# Side-chain changes in a minibinder against a bacterial GAF domain-containing protein

The site on this bacterial GAF domain-containing protein posed a mixed chemical problem. Its loops and helical segments placed nonpolar side chains among charged residues and exposed backbone groups, and any polar group that a binder covers must give up some of its contact with water. The starting binder was a 68-residue miniprotein with two helices.

Target sequence: MHINPERSDRPDYDLLVRQVTSVLEGERDLTANASQFSALVYDTLSSLNWAGFYFTVPSKKGEGQDLLVGPFQGKPACARIPFGRGVCGTTAVKRETIVVPDVHAFPGHIACDSASASEIVIPVIKDDKLIGVFDIDSPKPDRFSEEDRAGLEAMLAAFIAATDF

Starting binder sequence: RRFSAEGLSPAERVDRFIDNAAFIAEYLRIIIRATRGLRPRARRRIVRQAFEDAIASLRRQARRYFGR

Computed backbone of the complex, before any changes:
Amino acid sequence: MHINPERSDRPDYDLLVRQVTSVLEGERDLTANASQFSALVYDTLSSLNWAGFYFTVPSKKGEGQDLLVGPFQGKPACARIPFGRGVCGTTAVKRETIVVPDVHAFPGHIACDSASASEIVIPVIKDDKLIGVFDIDSPKPDRFSEEDRAGLEAMLAAFIAATDF
Amino acid sequence: RRFSAEGLSPAERVDRFIDNAAFIAEYLRIIIRATRGLRPRARRRIVRQAFEDAIASLRRQARRYFGR
């Protein structure tokens, strides 16, 4: 059981990167570390309704690739997202972070959780291979600033450094 | 500024709609670029879906800001 008496709109990302490193020390397993990372993000940032991973897998039809839900915090979500669909699928093909201030304006947005109003999705890339994406949703519009983007990318980089793929 | 039409002037509604249209155009650019290496049939399917999604989004934004 973890206890989080407070979440912050203005996180100290330098501290959070050190916390990722500390929490993940001594364990390199993908499932364990992705679970811990999702929980840490969900626990420390305010106004989130989902934080979790999708991992690259072969398409069900054998043509191309899909994203399959991995470890996460929040309500049940879409299990599988084709590359190119929604924010997550678009991030997978772009291979760059996408910040979405208003999910209702994003083409092909699938409302896996109708409470979401804004979203940030960060590609997980190791040795030029797209492992998956890390997806964070908020019920607040325009929740994710440039400071949040940079801080979350730094946290994810620490996760990637600590983890065997 | 991208969140709701409530309390917006007509000029502000146009600006928000144009901003959303620019975002939709960027989405299409991403899909078209990212699918260049795919087999032609797979690419056509993804690009067609992306255009359908873009048109649907544009109609949603028009209803949102102009009631159409």
């Amino acid at each position: 059981m973890h206890i989080n008496p407070e979440r912050s709109d203005r996180p100290d990302y330098d501290l959070l990167v050190r916390q990722v490193t500390s929490v993940l020390e001594g364990e390199r397993d993908l499932t364990a570390n992705a679970s811990q990372f999702s929980a840490l993000v969900y626990d420390t940032l305010s106004s989130l309704n989902w934080a979790g991973f999708y991992f690259t897998v072969p398409s069900k039809k054998g043509e191309g690739q899909d994203l399959l839900v991995g470890p996460f915090q929040g309500k049940p979500a879409c299990a599988r997202i084709p590359f190119g669909r929604g924010v997550c699928g678009t991030t997978a093909v772009k291979r760059e972070t996408i910040v979405v201030p208003d999910v209702h304006a994003f083409p092909g947005h699938i409302a896996c959780d109708s409470a979401s109003a804004s979203e940030i999705v960060i590609p997980v890339i190791k040795d030029d291979k797209l492992i998956g994406v890390f997806d964070i949703d908020s019920p607040k519009p325009d929740r994710f600033s440039e400071e949040d983007r940079a801080g979350l990318e730094a946290m994810l980089a620490a996760f990637i450094a600590a983890t065997d793929f | 500024r991208r969140f709701s039409a409530e309390g917006l002037s007509p000029a502000e509604r146009v600006d928000r709609f144009i901003d959303n249209a620019a975002f939709i155009a960027e989405y299409l650019r991403i899909i078209i670029r990212a699918t260049r290496g795919l087999r032609p049939r797979a690419r056509r399917r993804i690009v067609r879906q992306a255009f359908e999604d873009a048109i649907a989004s544009l109609r949603r934004q028009a209803r949102r800001y102009f009631g159409r």

All structures, and all judgments of stronger, weaker or unaltered binding, were computed rather than measured. Each design was made from the best one so far, called the template, and compared with it.

## Asp53Glu

On this prediction, Asp53Glu left binding about the same. In the binder's second helix, Asp53 formed a salt bridge with target Arg85 and lay against target Pro107 and Gly108. Glutamate, which carries the same charge on a longer chain, preserved these interactions. Elsewhere, binder Phe3 lost contact with target Asp142, and binder Gln49 with target Arg85. The starting design remained the template.

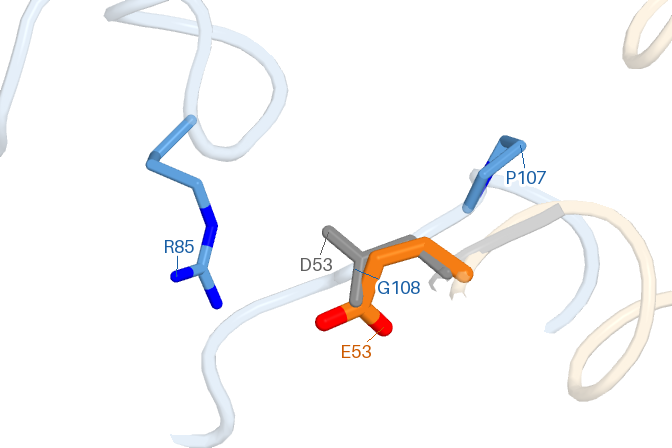
Asp53Glu beside target Arg85, Pro107 and Gly108, with the old side chain in gray, the new one in orange and target residues in blue. Throughout, dashed lines are the polar contacts of just the one model drawn; the text counts only contacts that most of the models share.

## Tyr27Ile/Asp53Gln

In predicted binding, Tyr27Ile/Asp53Gln put the binder on par with the template. Tyr27, in the first helix, had rested against target Thr90, Phe106 and Pro107; the smaller isoleucine kept Phe106 and Pro107 but no longer reached Thr90. Neutral Gln53 stayed against target Pro107 and Gly108 without the salt bridge, and binder Ile31 lost contact with target Gly84. Neither the ring at position 27 nor the charge at 53 therefore seemed essential in this combination. The changes were not kept.

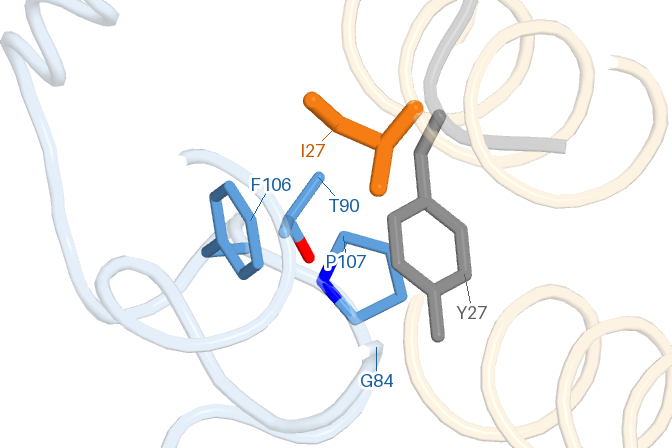
Tyr27Ile with target Gly84, Thr90, Phe106 and Pro107.

## Phe23Met

The binder with Phe23Met was expected to bind more avidly than the template. Phe23, in the first helix, had contacted only target Phe106, whereas methionine extended across Ala105, Phe106 and Pro107. A flexible nonpolar chain probably followed this surface better than a rigid ring. Although binder Ile31 lost its contact with target Gly84, this design became the template.

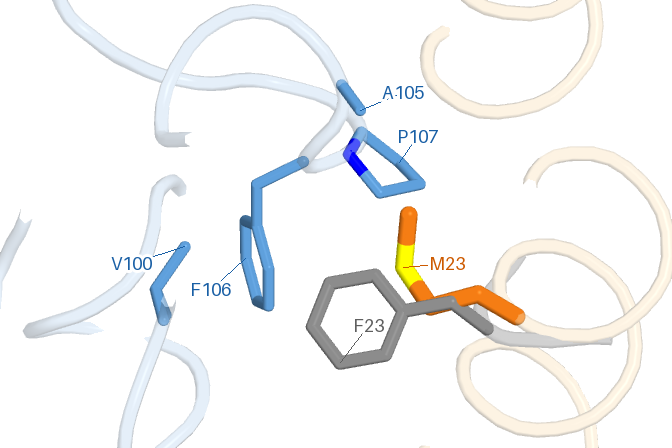
Phe23Met with target Val100, Ala105, Phe106 and Pro107.

## Ile31Val/Ile46Ala/Arg64Val

As modelled, Ile31Val/Ile46Ala/Arg64Val made binding far weaker. In the template, Ile31 on the first helix met target Thr90, while on the second helix Ile46 met target Phe83 and Arg64 formed a salt bridge with target Asp102. The altered binder could not be placed reliably on the target. Smaller nonpolar side chains and the missing positive charge were all plausible causes, but their effects could not be separated. The template was retained.

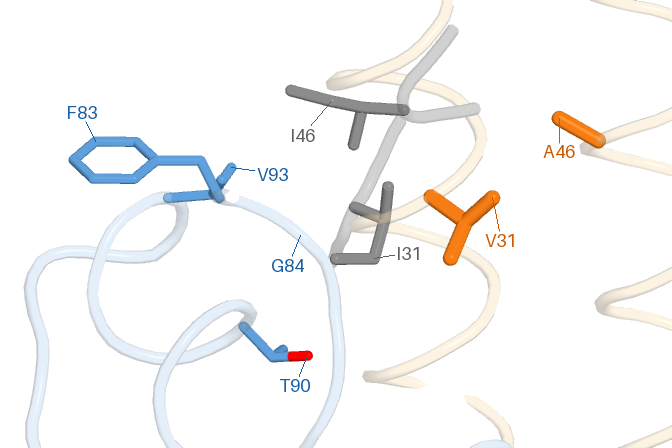
Ile31Val and Ile46Ala with target Phe83, Gly84, Thr90 and Val93.

## Ile31Tyr

In computed binding, Ile31Tyr made the binder far inferior to the template. Isoleucine had sat against target Thr90, and with tyrosine no dependable arrangement of the complex emerged. The long, hydroxyl-bearing ring may have been too large for that space, although there were no new contacts against which to check this. The change was discarded.

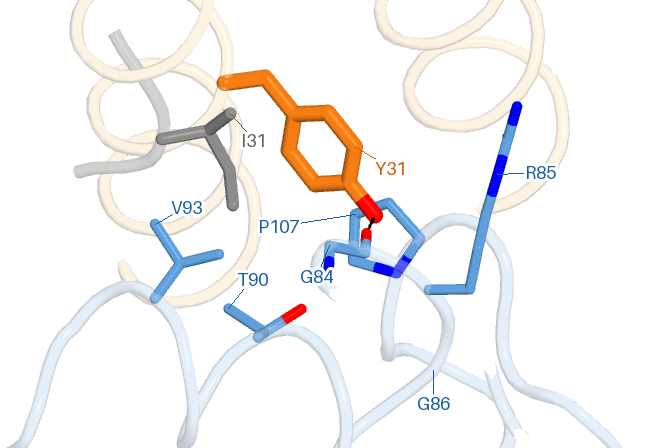
Ile31Tyr with target Gly84, Arg85, Gly86, Thr90, Val93 and Pro107.

## Arg1Gln/Phe3Tyr

The binder with Arg1Gln/Phe3Tyr was predicted to bind more tightly than the template. Both positions lay in the N-terminal loop. Arg1 had only grazed target Pro141, whereas glutamine settled against it. Tyr3 kept the contacts of Phe3 with target Pro101 and Asp102 but gave up Pro141 and Asp142. Farther away, binder Ile30 replaced Ile31 against target Thr90, and binder Met23 lost target Pro107. These mixed shifts did not clearly explain the gain. Both changes were carried forward.

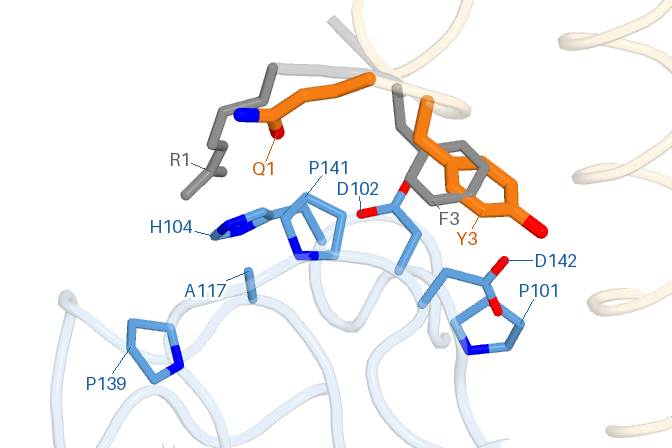
Arg1Gln and Phe3Tyr with target residues including Pro101, Asp102, Pro141 and Asp142.

## Glu26Tyr/Ala54Asp/Arg60Tyr

By this calculation, Glu26Tyr/Ala54Asp/Arg60Tyr weakened binding greatly. Glu26 in the first helix had been at the edge of contact with target Lys94, as had Ala54 in the second with target Pro107. Binder Arg60 had donated a hydrogen bond to the backbone of target His104. The new binder's position was uncertain. Removing that arginine or bringing a carboxylate near the nonpolar proline could each have been costly, but no change was tested alone. None was kept.

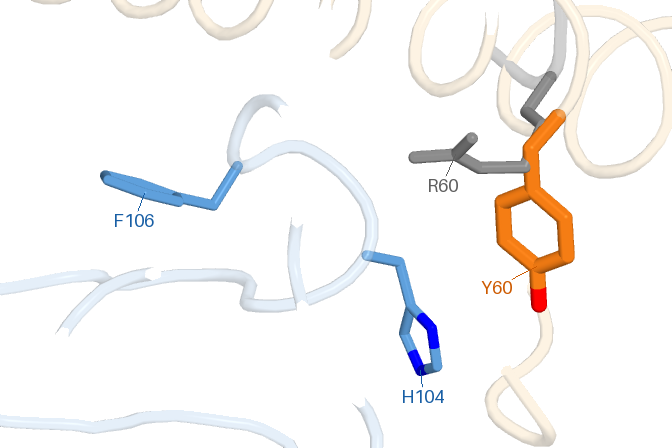
Arg60Tyr with target His104 and Phe106.

## Ile24Trp

In predicted affinity, Ile24Trp left the binder far below the template. Ile24, in the first helix, had pressed against target Pro107, and the tryptophan variant had no well-defined binding mode. Because side chains from both binder helices already surrounded this proline, there was probably little room for an indole ring. Isoleucine was retained.

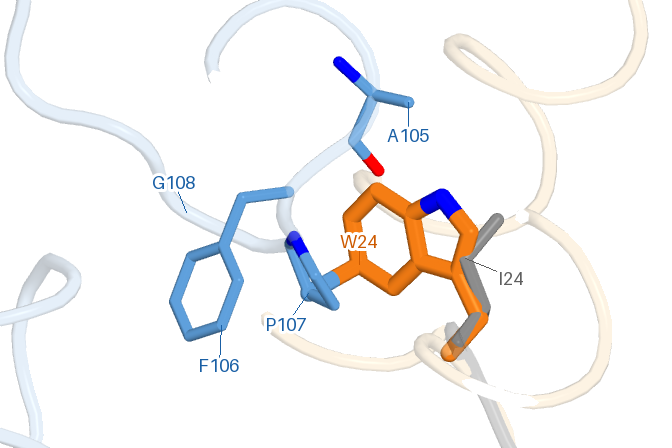
Ile24Trp with target Ala105, Phe106, Pro107 and Gly108.

## Ser57Pro

The binder with Ser57Pro was expected to bind much less avidly than the template. Ser57, in the second helix, had touched target Pro107 and formed a hydrogen bond to the backbone of target Ala105. The proline variant yielded no trustworthy complex. Proline lacks both the hydroxyl and the amide hydrogen that a regular helix needs, so it may have distorted the helix where it faced the target. The template stayed as it was.

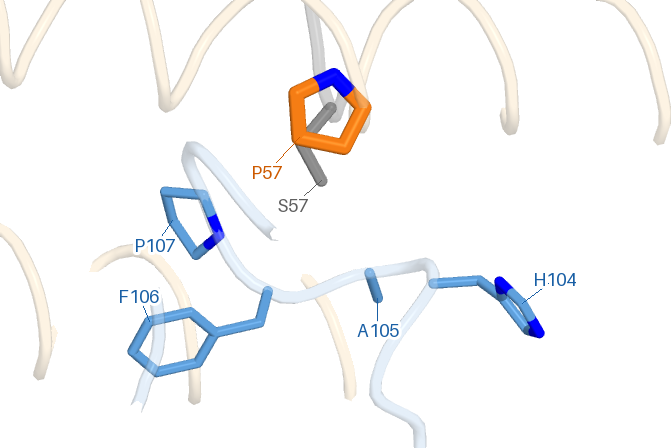
Ser57Pro with target His104, Ala105, Phe106 and Pro107.

## Ile30Phe/Ser57Thr/Arg60Val

On this prediction, Ile30Phe/Ser57Thr/Arg60Val made binding much weaker. In the first helix, Phe30 kept the isoleucine's contacts with target Thr90 and Lys94 and added Val93. Thr57 lay against target Ala105 and Pro107 without serine's hydrogen bond, and Val60 merely brushed target His104, whose backbone the arginine had bonded. Binder Met23 also lost target Ala105 and Phe106, and binder Tyr27 lost Phe106. The hold on this whole target segment appeared to have loosened, and the changes were dropped.

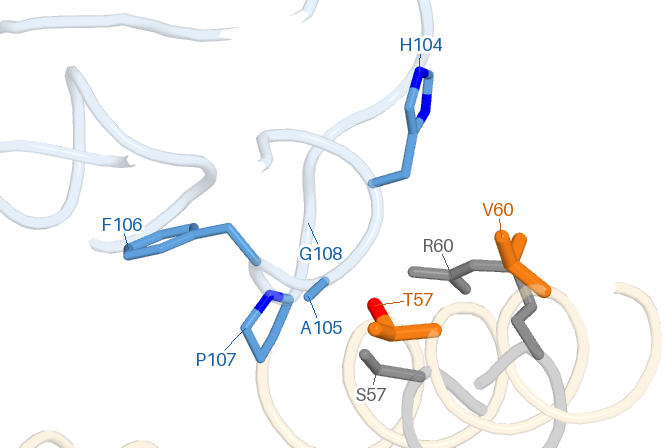
Ser57Thr and Arg60Val with target His104 through Gly108.

## Tyr3Trp/Tyr27Phe/Ile46Leu

In modelled binding, Tyr3Trp/Tyr27Phe/Ile46Leu made the binder superior to the template. Trp3 stayed on target Asp102 and exchanged Pro101 for Pro141. Phe27 met target Thr90, Phe106 and Pro107 just as tyrosine had, so these contacts did not require the hydroxyl. Position 46 had no persistent target contact in either this design or its template. A broader ring against proline, or a less polar one at position 27, may have helped, but neither was isolated. All three changes entered the template.

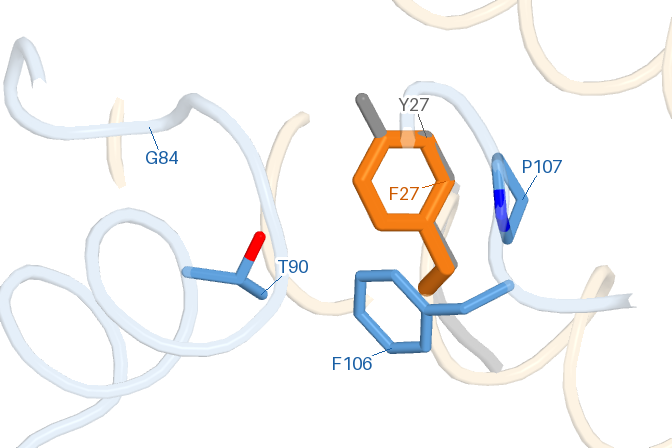
Tyr27Phe with target Gly84, Thr90, Phe106 and Pro107.

## Asn20Tyr/Ile24Gln/Ile30Val

The binder with Asn20Tyr/Ile24Gln/Ile30Val was predicted to bind far less tightly than the template. Along the first helix, Asn20 had formed a hydrogen bond with target Asp102 and touched Ala105, Ile24 had covered target Pro107, and Ile30 had met target Thr90 and Lys94. No reliable placement was found after the changes. Added bulk at 20, a polar amide at 24 and a shorter chain at 30 could each have disturbed this face. The design was set aside.

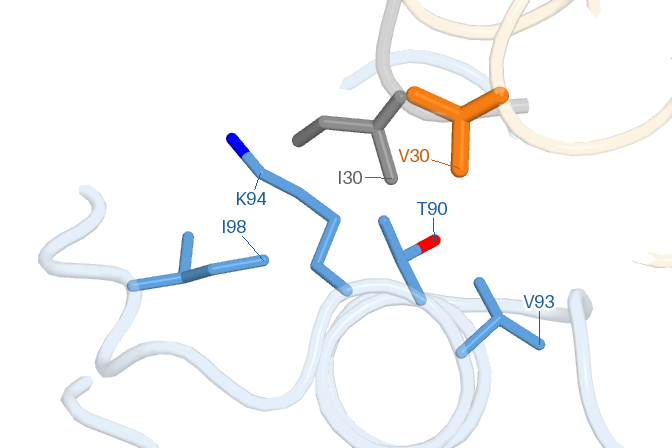
Ile30Val with target Thr90, Val93, Lys94 and Ile98.

## Glu26Asp/Phe27His/Tyr65Asp

As computed, Glu26Asp/Phe27His/Tyr65Asp sharply weakened binding. In this template, Glu26 formed a salt bridge with target Lys94, which the shorter aspartate did not maintain. His27 still touched target Thr90, Phe106 and Pro107, though its polar ring probably suited that largely nonpolar patch less well. Near the end of the second helix, Asp65 lost the tyrosine's marginal contact with target Asp102 and may have been repelled by it. Binder Gln61 also lost its hydrogen bond to the backbone of target His104. The template was unchanged.

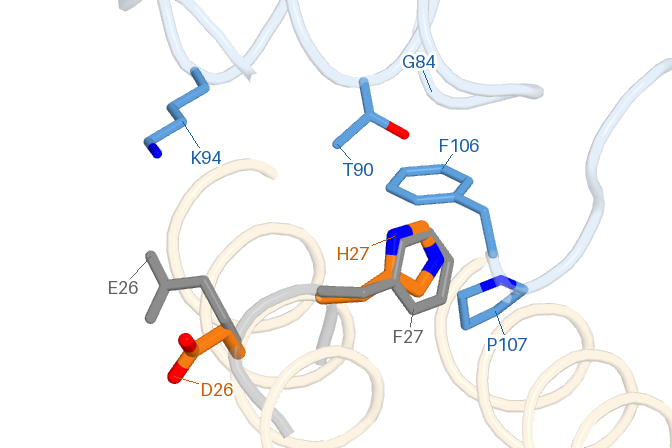
Glu26Asp and Phe27His with target Gly84, Thr90, Lys94, Phe106 and Pro107.

## Gln1Phe/Ser57Phe

In expected affinity, Gln1Phe/Ser57Phe made the binder far inferior to the template. Gln1 had no lasting contact in this template, and Phe1 only skimmed target His104, Ala115, Ser116, Ala117 and Pro139. Phe57 lost serine's hydrogen bond and spread over target Ala105, Phe106 and Pro107. Meanwhile, binder Met23 shifted from target Ala105 and Phe106 to Pro107, which binder Ile24 no longer touched. The large ring at 57 may thus have displaced the first helix from its partners. Neither change was kept.

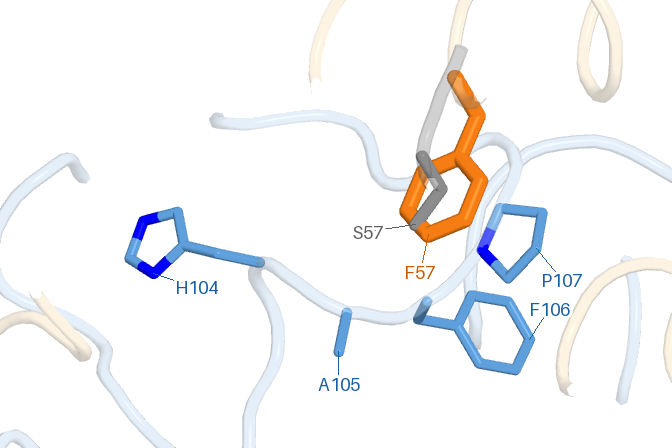
Ser57Phe with target His104, Ala105, Phe106 and Pro107.

## Asp19Phe

The binder with Asp19Phe was expected to bind about as avidly as the template. Asp19, in the first helix, had made no consistent contact, whereas phenylalanine reached target Pro101. Aromatic rings often pair well with proline, but this added contact brought no evident benefit, and aspartate was retained.

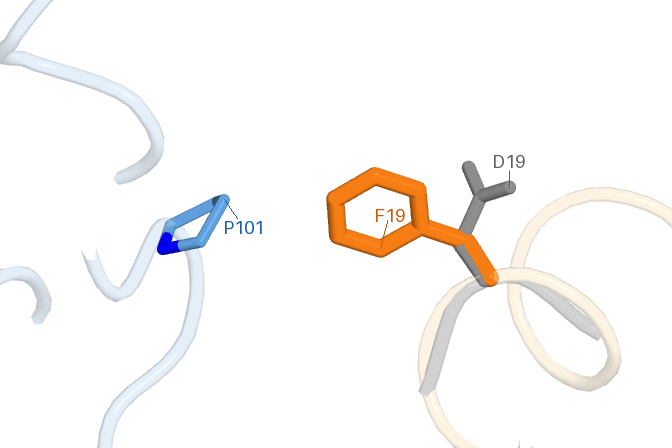
Asp19Phe with target Pro101.

## Ala34Gly/Ala42Val/Ser57Ala

On this prediction, Ala34Gly/Ala42Val/Ser57Ala made binding stronger. Removing the methyl group at position 34 in the first helix left only a faint contact with target Val93, while binder Ile31 gained target Thr90 and Val93. In the second helix, Val42 reached target Glu63, where alanine had made no stable contact. Ala57 stayed against target Pro107 but lost the hydrogen bond to Ala105, and binder Arg60 gained one to the backbone of target Phe106. Smaller residues at 34 and 57 may have let their neighbours settle closer, although no single change could be credited. All three were kept.

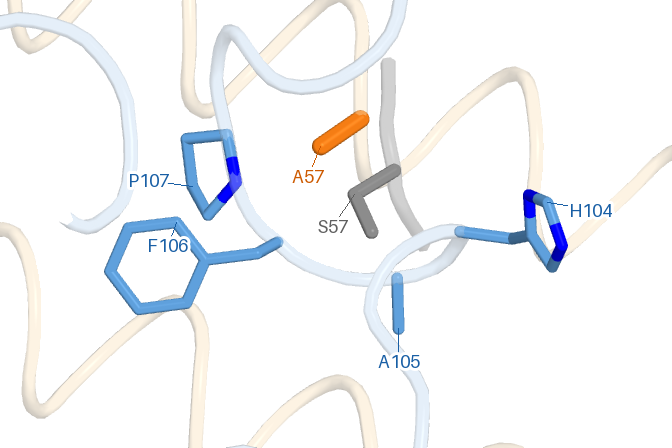
Ser57Ala with target His104, Ala105, Phe106 and Pro107.

## The accumulated changes

The best design overall carried Arg1Gln/Phe3Trp/Phe23Met/Tyr27Phe/Ala34Gly/Ala42Val/Ile46Leu/Ser57Ala. It was predicted to bind far better than the starting design, and its interface was modelled with confidence.

Final binder sequence: QRWSAEGLSPAERVDRFIDNAAMIAEFLRIIIRGTRGLRPRVRRRLVRQAFEDAIAALRRQARRYFGR

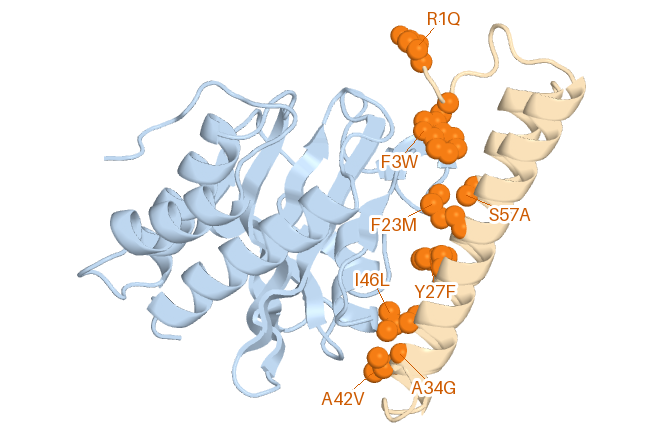
The whole final complex, with the target in pale blue, the binder in pale orange and side chains that differ from the start as orange spheres.

## What the predictions favored

The predictions favored a closely fitted nonpolar face on the binder's first helix. Met23, Ile24 and Phe27 together covered target Ala105, Phe106 and Pro107, while Ile30 and Ile31 covered target Thr90, Val93 and Lys94. Flexible methionine at 23 was the only improvement traced to a single change. Position 27 accepted phenylalanine, tyrosine or isoleucine, whereas histidine appeared in a much poorer design. In the binder's N-terminal loop, an aromatic residue at 3, finally tryptophan, lay against target Asp102 and a nearby proline.

On the second helix, the favored designs had a small residue, alanine or serine, at 57, and the serine hydrogen bond was dispensable in the final combination. Long hydrogen-bond donors, Arg60 and Gln61, engaged the target backbone around His104. Binder Arg39, Asp53 and Arg64 formed salt bridges with target Glu63, Arg85 and Asp102, respectively, although position 53 also tolerated glutamate and, alongside Tyr27Ile, glutamine.

The clearest things to avoid in the binder were large aromatic rings at 24 or 31 and proline at 57, each of which alone greatly reduced predicted binding. Threonine or phenylalanine at 57, a polar residue at 24, shorter chains at 30 or 31, and replacement of Arg60 or Arg64 also accompanied large predicted losses, but only in combination with other changes, so their individual costs remained uncertain.